Mutating a minibinder against a cAMP-binding domain

The target was a Streptomycetaceae cAMP-binding domain of the kind found in CRP and in regulatory subunits of cAMP-dependent protein kinases.

Target sequence: MRRVWSLRSGWANGSFLARLDDSVLAALTGISELVRFERDDVLTHQNQSGTDVFLLLTSYVKVTTVLPNRTRALLAVRAGGDLIGELAALDGGVRTATVIACGAEPVEALRVDGERFVDVLSSSPGALRMLSESVARKLRSATQRRIDHQSGPPHVRLARVLVEMADDHGATPYGKAVVIKIDVTRLEWGSLIGVSKRTAERAIASLRQAGLIGSGTKRITIHDLPRLRALAYPE

Starting binder, 75 residues: DEEERREFIEYAREELQRMREIAEARRETESPEFVEMMERIVRIFEKAIDEYEKGGDPDKAEAKIYLALDVLAYL

The predicted pose of the binder on its target:
Amino acid sequence: MRRVWSLRSGWANGSFLARLDDSVLAALTGISELVRFERDDVLTHQNQSGTDVFLLLTSYVKVTTVLPNRTRALLAVRAGGDLIGELAALDGGVRTATVIACGAEPVEALRVDGERFVDVLSSSPGALRMLSESVARKLRSATQRRIDHQSGPPHVRLARVLVEMADDHGATPYGKAVVIKIDVTRLEWGSLIGVSKRTAERAIASLRQAGLIGSGTKRITIHDLPRLRALAYPE
Amino acid sequence: DEEERREFIEYAREELQRMREIAEARRETESPEFVEMMERIVRIFEKAIDEYEKGGDPDKAEAKIYLALDVLAYL
Repeated sequence: MRRVWSLRSGWANGSFLARLDDSVLAALTGISELVRFERDDVLTHQNQSGTDVFLLLTSYVKVTTVLPNRTRALLAVRAGGDLIGELAALDGGVRTATVIACGAEPVEALRVDGERFVDVLSSSPGALRMLSESVARKLRSATQRRIDHQSGPPHVRLARVLVEMADDHGATPYGKAVVIKIDVTRLEWGSLIGVSKRTAERAIASLRQAGLIGSGTKRITIHDLPRLRALAYPE
Repeated sequence: DEEERREFIEYAREELQRMREIAEARRETESPEFVEMMERIVRIFEKAIDEYEKGGDPDKAEAKIYLALDVLAYL
């Protein structure tokens, strides 16, 4: 319990956990198991049964799926303050994605039985509304992924993804810079923006040469978020 | 009361039909992720209305109906 409260300041202000009432967070913590995932550990497997919900406390996970044409796509990156597995908890169905720890730091999460998760949220109308907003946000992100695959040069598509990650998961406590401590491959970047590995490499190089990002082992640094945003969303 | 309950169920079923129509209309133009999520939400809504009507766990069923209605309002 004390661990959860010590980690709250790291969650993005708009994240699910950051917006929960303290009483609801305490109730969820009280019925949870604290679990830890090292980099590359799998939280959920696509098509497996299982309805546990994971409340991410730290670090990052990547959400991947195998599409009907059998290619693996990176759908999203989620960070501390967000949740995983809520749809399976609501409908009792199978997992729709493989979720993998990908941060430079281990992922700490609260594992909650799906039925008990729904019970706690159902008893608080505010918490239930926040769950529906989280689902709606993920739907919005899925629509944006479709748009990203169809619009603009690859380096502009990459800029949009990075801005969304910074807005959804990052903090900018020191001016314009944001550091995202994740381990995502060039192939996975390509998948996320609908291009080949080689094209993704060129897009990354383009943003680096413009001084907008730095890339290194297990991190992406956004040097100038306002400039990156202007590139991502030209008026 | 029972008339309010019946009116709520009828309203929820009308909104479920709207959600089905949106899901079908967007099937070919949205990402596979969106389509999958919508199909799951439709199923949650269907099951929740059935559970609410049958009188199983009505509080939990009602909560799922409100969740689905909130998602539909986003669309």

The binder sat mainly on its second and third helices. Helix 2 lay along target L87, L90, D91, V135 and L139, while helix 3 covered the target surface from V118 to A136, with salt bridges along both. All structures and outcomes here came from prediction, and none from an assay.

Each variant was compared with its parent, the best design up to that point. Mutations always refer to binder residues.

Variant 1. E30Y, I41V and L67F were made together. Loop residue E30 had hydrogen-bonded to target T143, I41 (helix 2) had touched target V135 and L139, and L67 (helix 3) had nestled among target L90, L128, L131 and S132. Computed binding was about level with the parent, which stayed. Y30 rested on T143, V41 made only faint contact, and F67 added target V135 to the leucine's partners. Gains and losses may have cancelled.

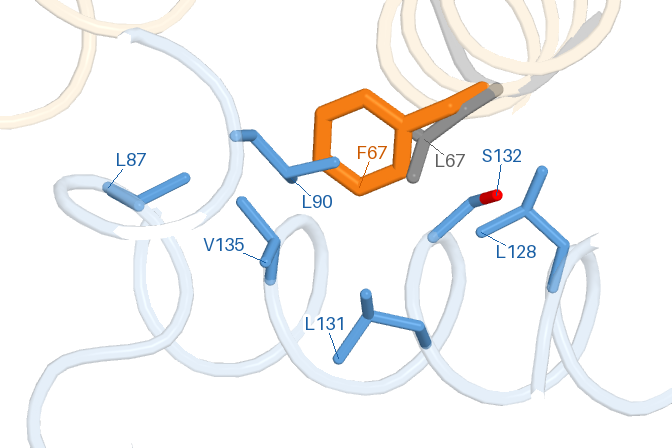
L67F with target L90, L128, L131 and V135, showing the old side chain in gray, the new one in orange and target residues in blue. Only one of the repeated predictions is pictured each time, with dashes for its possible hydrogen bonds; only those that persist from model to model count as bonds in the text.

Variant 2. I44E replaced a helix 2 isoleucine lying against target L90 and D91. Predicted binding was far weaker, and the mutation was dropped. No reliable pose emerged, probably because a carboxylate would both lose hydrophobic contact with L90 and repel D91.

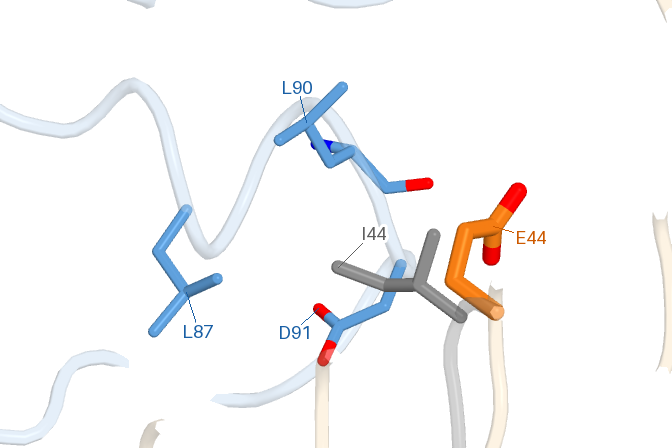
I44E with target L87, L90 and D91.

Variant 3. R40Y, R43L and I44D all fell on helix 2. R40 had touched target L87 and T96, salt-bridged to D91 and hydrogen-bonded to the V94 backbone. R43 had grazed target D91, beside I44's contacts. Modelled binding moved sharply downward, so the parent stayed. The complex had no dependable arrangement. Another acid at 44 was a plausible cause, though it was not isolated.

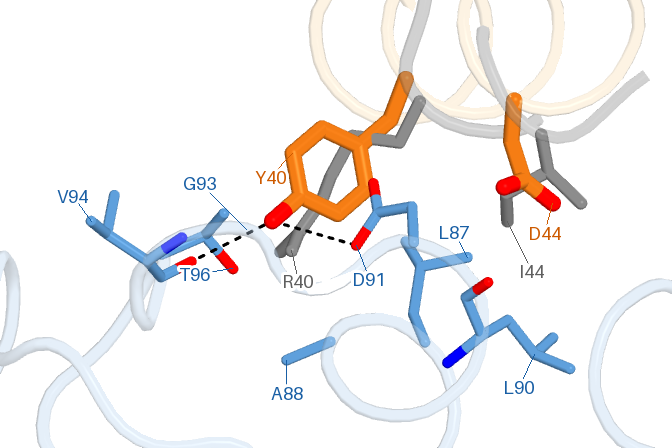
R40Y and I44D with target L87, L90, D91 and T96.

Variant 4. R40G removed the arginine side chain that had reached target L87, D91, V94 and T96. All told, this variant was predicted to bind much like the parent, which was retained. G40 only brushed D91, while binder E33 gained a salt bridge to target R78 and binder L75 met target L139. These may have compensated; either way, the well-connected arginine appeared dispensable.

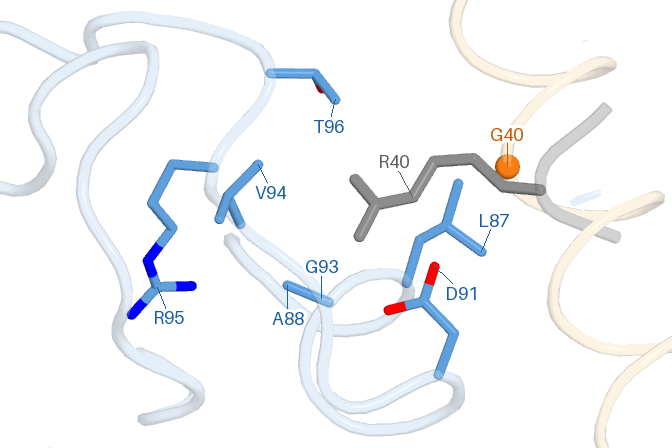
R40G with target L87, D91, V94 and T96.

Variant 5. F34L changed a helix 2 residue that had leaned on target L139. The computed binding call was greatly weakened, and F34 stayed. No trustworthy pose was found. Leucine is also hydrophobic, so the ring's size or flat shape probably mattered.

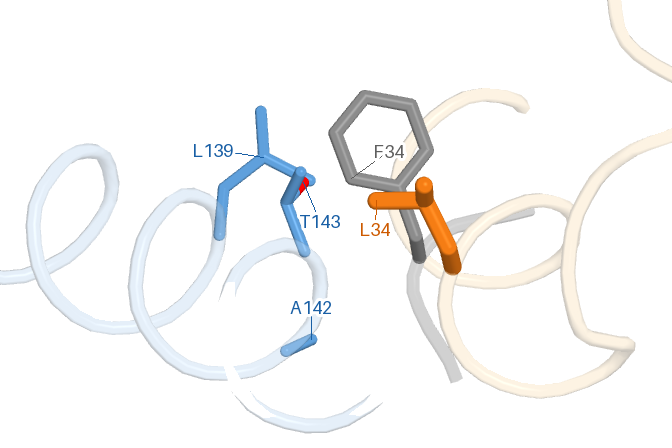
F34L with target L139, A142 and T143.

Variant 6. L67N put an amide where leucine had met target L90, L128, L131 and S132. Following this mutation, the modelled complex showed badly impaired binding, and the parent was kept. The binder's placement became uncertain. Burying a polar group among leucines likely cost hydration with little in return.

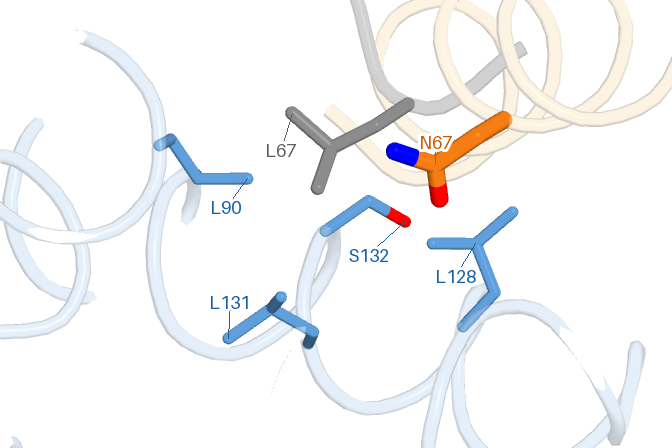
L67N laid onto the parent's pose, with target L90, L128, L131 and S132.

Variant 7. T29I, L67R and Y74F were combined. T29 (helix 1) had made a backbone hydrogen bond to target R146, L67 had occupied the target's leucine cluster, and Y74 (helix 3) had touched target A136. Computed against the parent, the set was strongly negative for binding and was discarded. It gave no credible pose. A charge among the leucines was the likeliest, but unproven, cause.

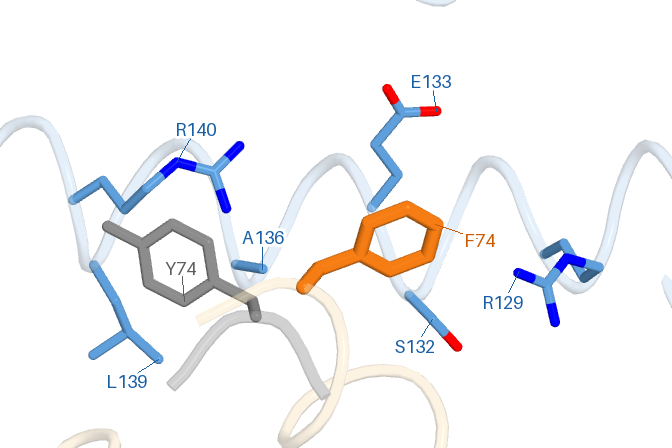
Y74F with target R129, E133 and A136.

Variant 8. M37F, A63G and Y74I spanned helices 2 and 3. M37 had contacted target L87, K138 and L139; A63, target S122 and L128; and Y74, target A136. Binding was predicted to be much weaker, leaving the parent in place. Without a settled pose, crowding by F37, helix loosening by G63 and loss of the Y74 ring all remained possible explanations.

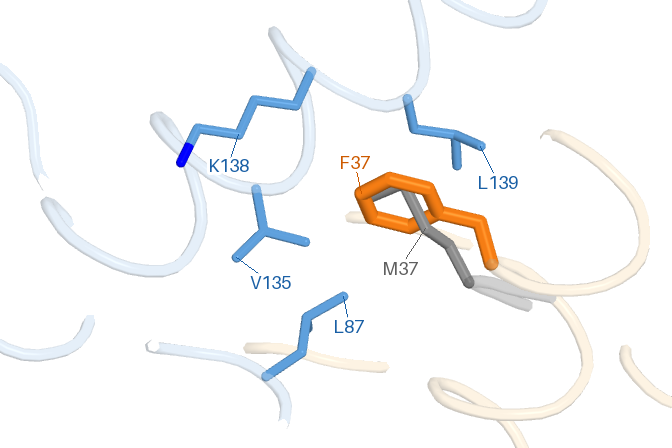
M37F with target L87, V135, K138 and L139.

Variant 9. A63G, L67K and Y74L altered the helix 3 face that had run from target S122 past the leucine cluster to A136. Per the model, binding fell steeply, and none was kept. The docking was unreliable. Lysine fitted the idea that the cluster disfavored polar groups, although the other mutations could have contributed.

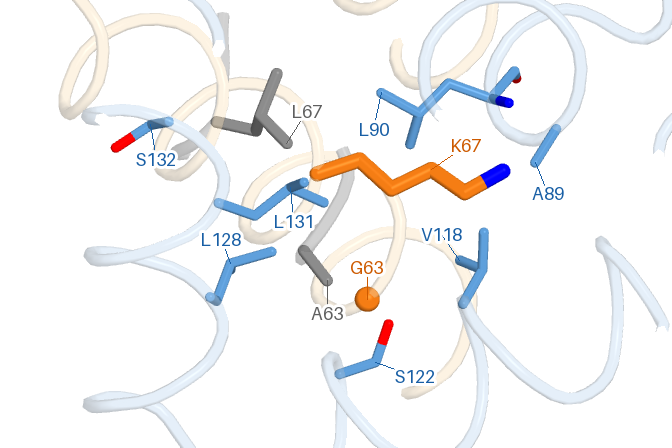
L67K and A63G laid onto the parent's pose, with target L90, S122, L128 and L131.

Variant 10. F34A, L67R and D70S changed the residues facing target L139 and the leucine cluster, plus a helix 3 aspartate that had salt-bridged to target R129 and hydrogen-bonded to S132. Overall, the variant was expected to bind far more weakly and was set aside. No convincing complex formed. Losing the ring at 34 or burying charge at 67 might each have sufficed, leaving D70S hard to judge.

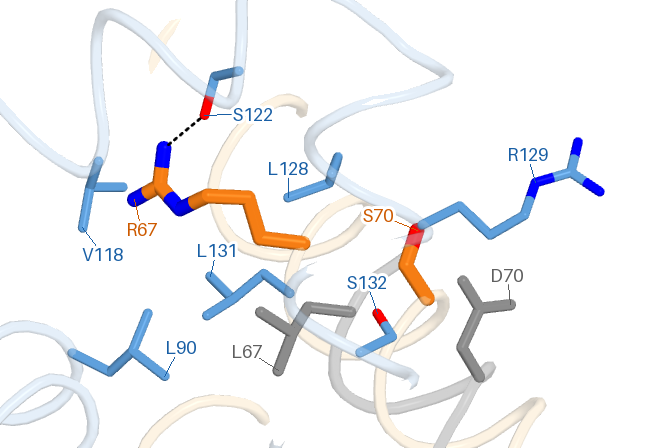
L67R and D70S with target L128, R129, L131 and S132.

Variant 11. E33D, R40F and I41F modified helix 2. E33 had touched target L75 and salt-bridged to R145, R40 had paired with target D91, and I41 had met target V135 and L139. The prediction was for greatly weakened binding, so the parent stood. The pose was unresolved. Since glycine had been tolerated at 40, added bulk or the shorter acid seemed likelier causes than losing arginine.

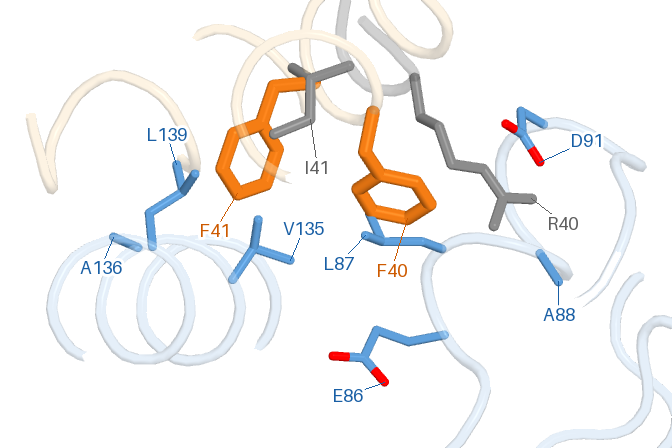
R40F and I41F laid onto the parent's pose, with target L87, D91, V135 and L139.

Variant 12. I44M exchanged the isoleucine against target L90 and D91 for methionine. The modelled complex showed improved binding, and this became the parent. M44 kept the same partners, so contacts alone did not explain the gain. A flexible, unbranched chain may have fitted more closely while staying uncharged beside D91.

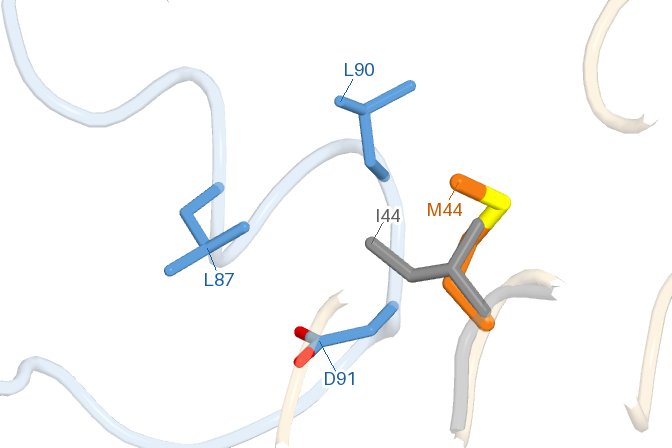
I44M with target L87, L90 and D91.

Variant 13. F34Y, M38L and K60R came next. F34 and M38 (helix 2) had both touched target L139, while K60 (helix 3) had contacted target V118 and salt-bridged to D119. The computed effect on binding was positive, and all three were carried forward. Y34 kept L139 and added target A142, L38 stayed on L139, and R60 gave up V118 but paired with both target E115 and D119. Wider ring contact and arginine's broad charged group may have helped, but no mutation could be credited alone.

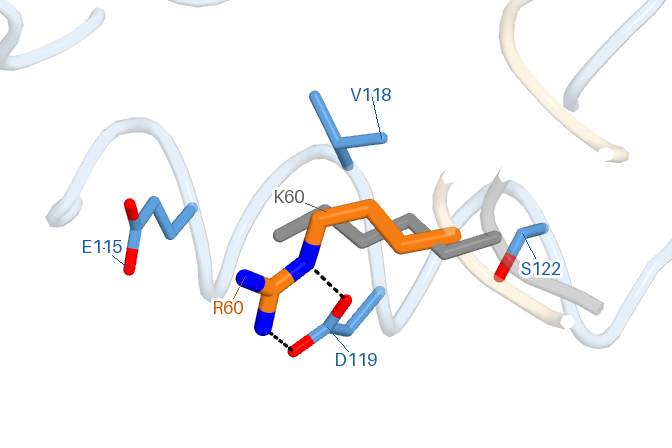
K60R with target E115, V118 and D119.

Variant 14. K64V replaced a helix 3 lysine that had hydrogen-bonded to the backbone of target L90. Predicted binding was far weaker, and K64 was retained. V64 made no lasting target contact, though binder R60 gained a hydrogen bond to the target E115 backbone. Valine lacks both the reach and the amino group, suggesting that the lysine's bond was an important anchor.

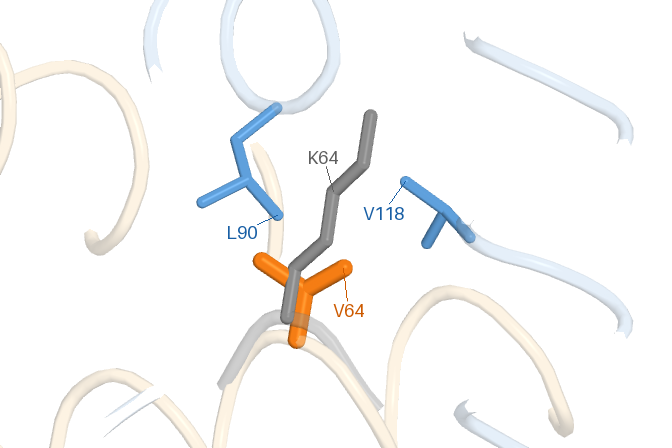
K64V with target L90 and V118.

Variant 15. E36Y, M37L and R40I clustered on helix 2. In the parent, E36 had skimmed target T96, M37 had touched target K138 and L139, and R40 had engaged target L87, D91, G93, V94 and T96. Modelled binding dropped a long way, and the set was rejected. Y36 settled on T96, L37 lost L139, and I40 made only glancing contacts, while binder R43 took over the D91 salt bridge. Thinner packing may have been responsible.

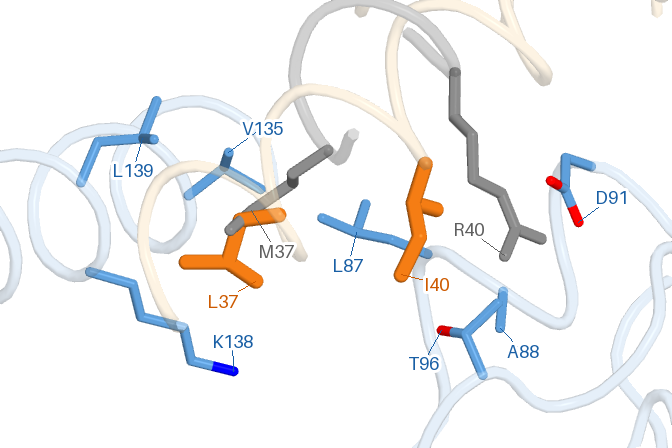
R40I and M37L with target L87, D91, K138 and L139.

Variant 16. T29D, L38V and R40Y changed the residues that had contacted target R146, L139 and the D91 region, respectively. In all, the variant was predicted to bind much more weakly, and the parent remained. It had no well-defined pose. Valine may have been too short for L139, or tyrosine too bulky at 40.

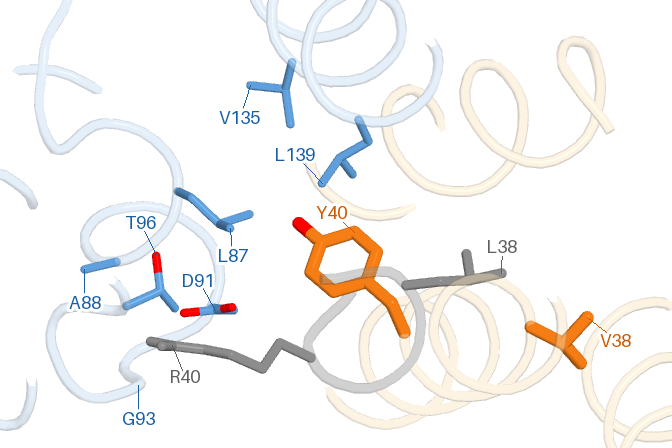
R40Y and L38V with target L87, D91, T96 and L139.

The best design was variant 13, carrying F34Y, M38L, I44M and K60R. Its predicted binding was far better than the start's, with a confidently modelled interface.

Final binder: DEEERREFIEYAREELQRMREIAEARRETESPEYVEMLERIVRMFEKAIDEYEKGGDPDRAEAKIYLALDVLAYL

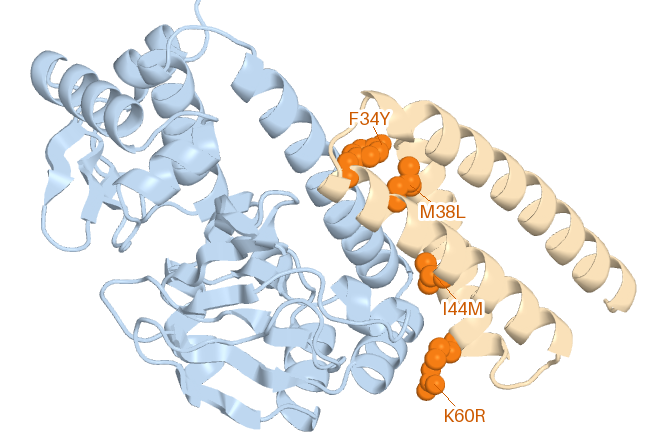
The final complex, with the target in pale blue, the binder in pale orange and side chains differing from the start as orange spheres.

For this target, the predictions favored a hydrophobic core with polar anchors around it. On the binder, that meant an aromatic ring at 34 against target L139, methionine at 44 against target L90 and D91, and leucine, or possibly phenylalanine, at 67 in the target's leucine cluster. They also favored lysine at 64 for the target L90 backbone. Arginine at 60, facing target E115 and D119, and leucine at 38 were supported only alongside F34Y.

The predictions argued against acids at 44, polar or charged groups at 67, smaller aliphatic residues at 34 and valine at 64. Position 40 tolerated glycine despite arginine's many contacts, but every variant with a bulky hydrophobic or aromatic residue there fared much worse, always in company with other mutations.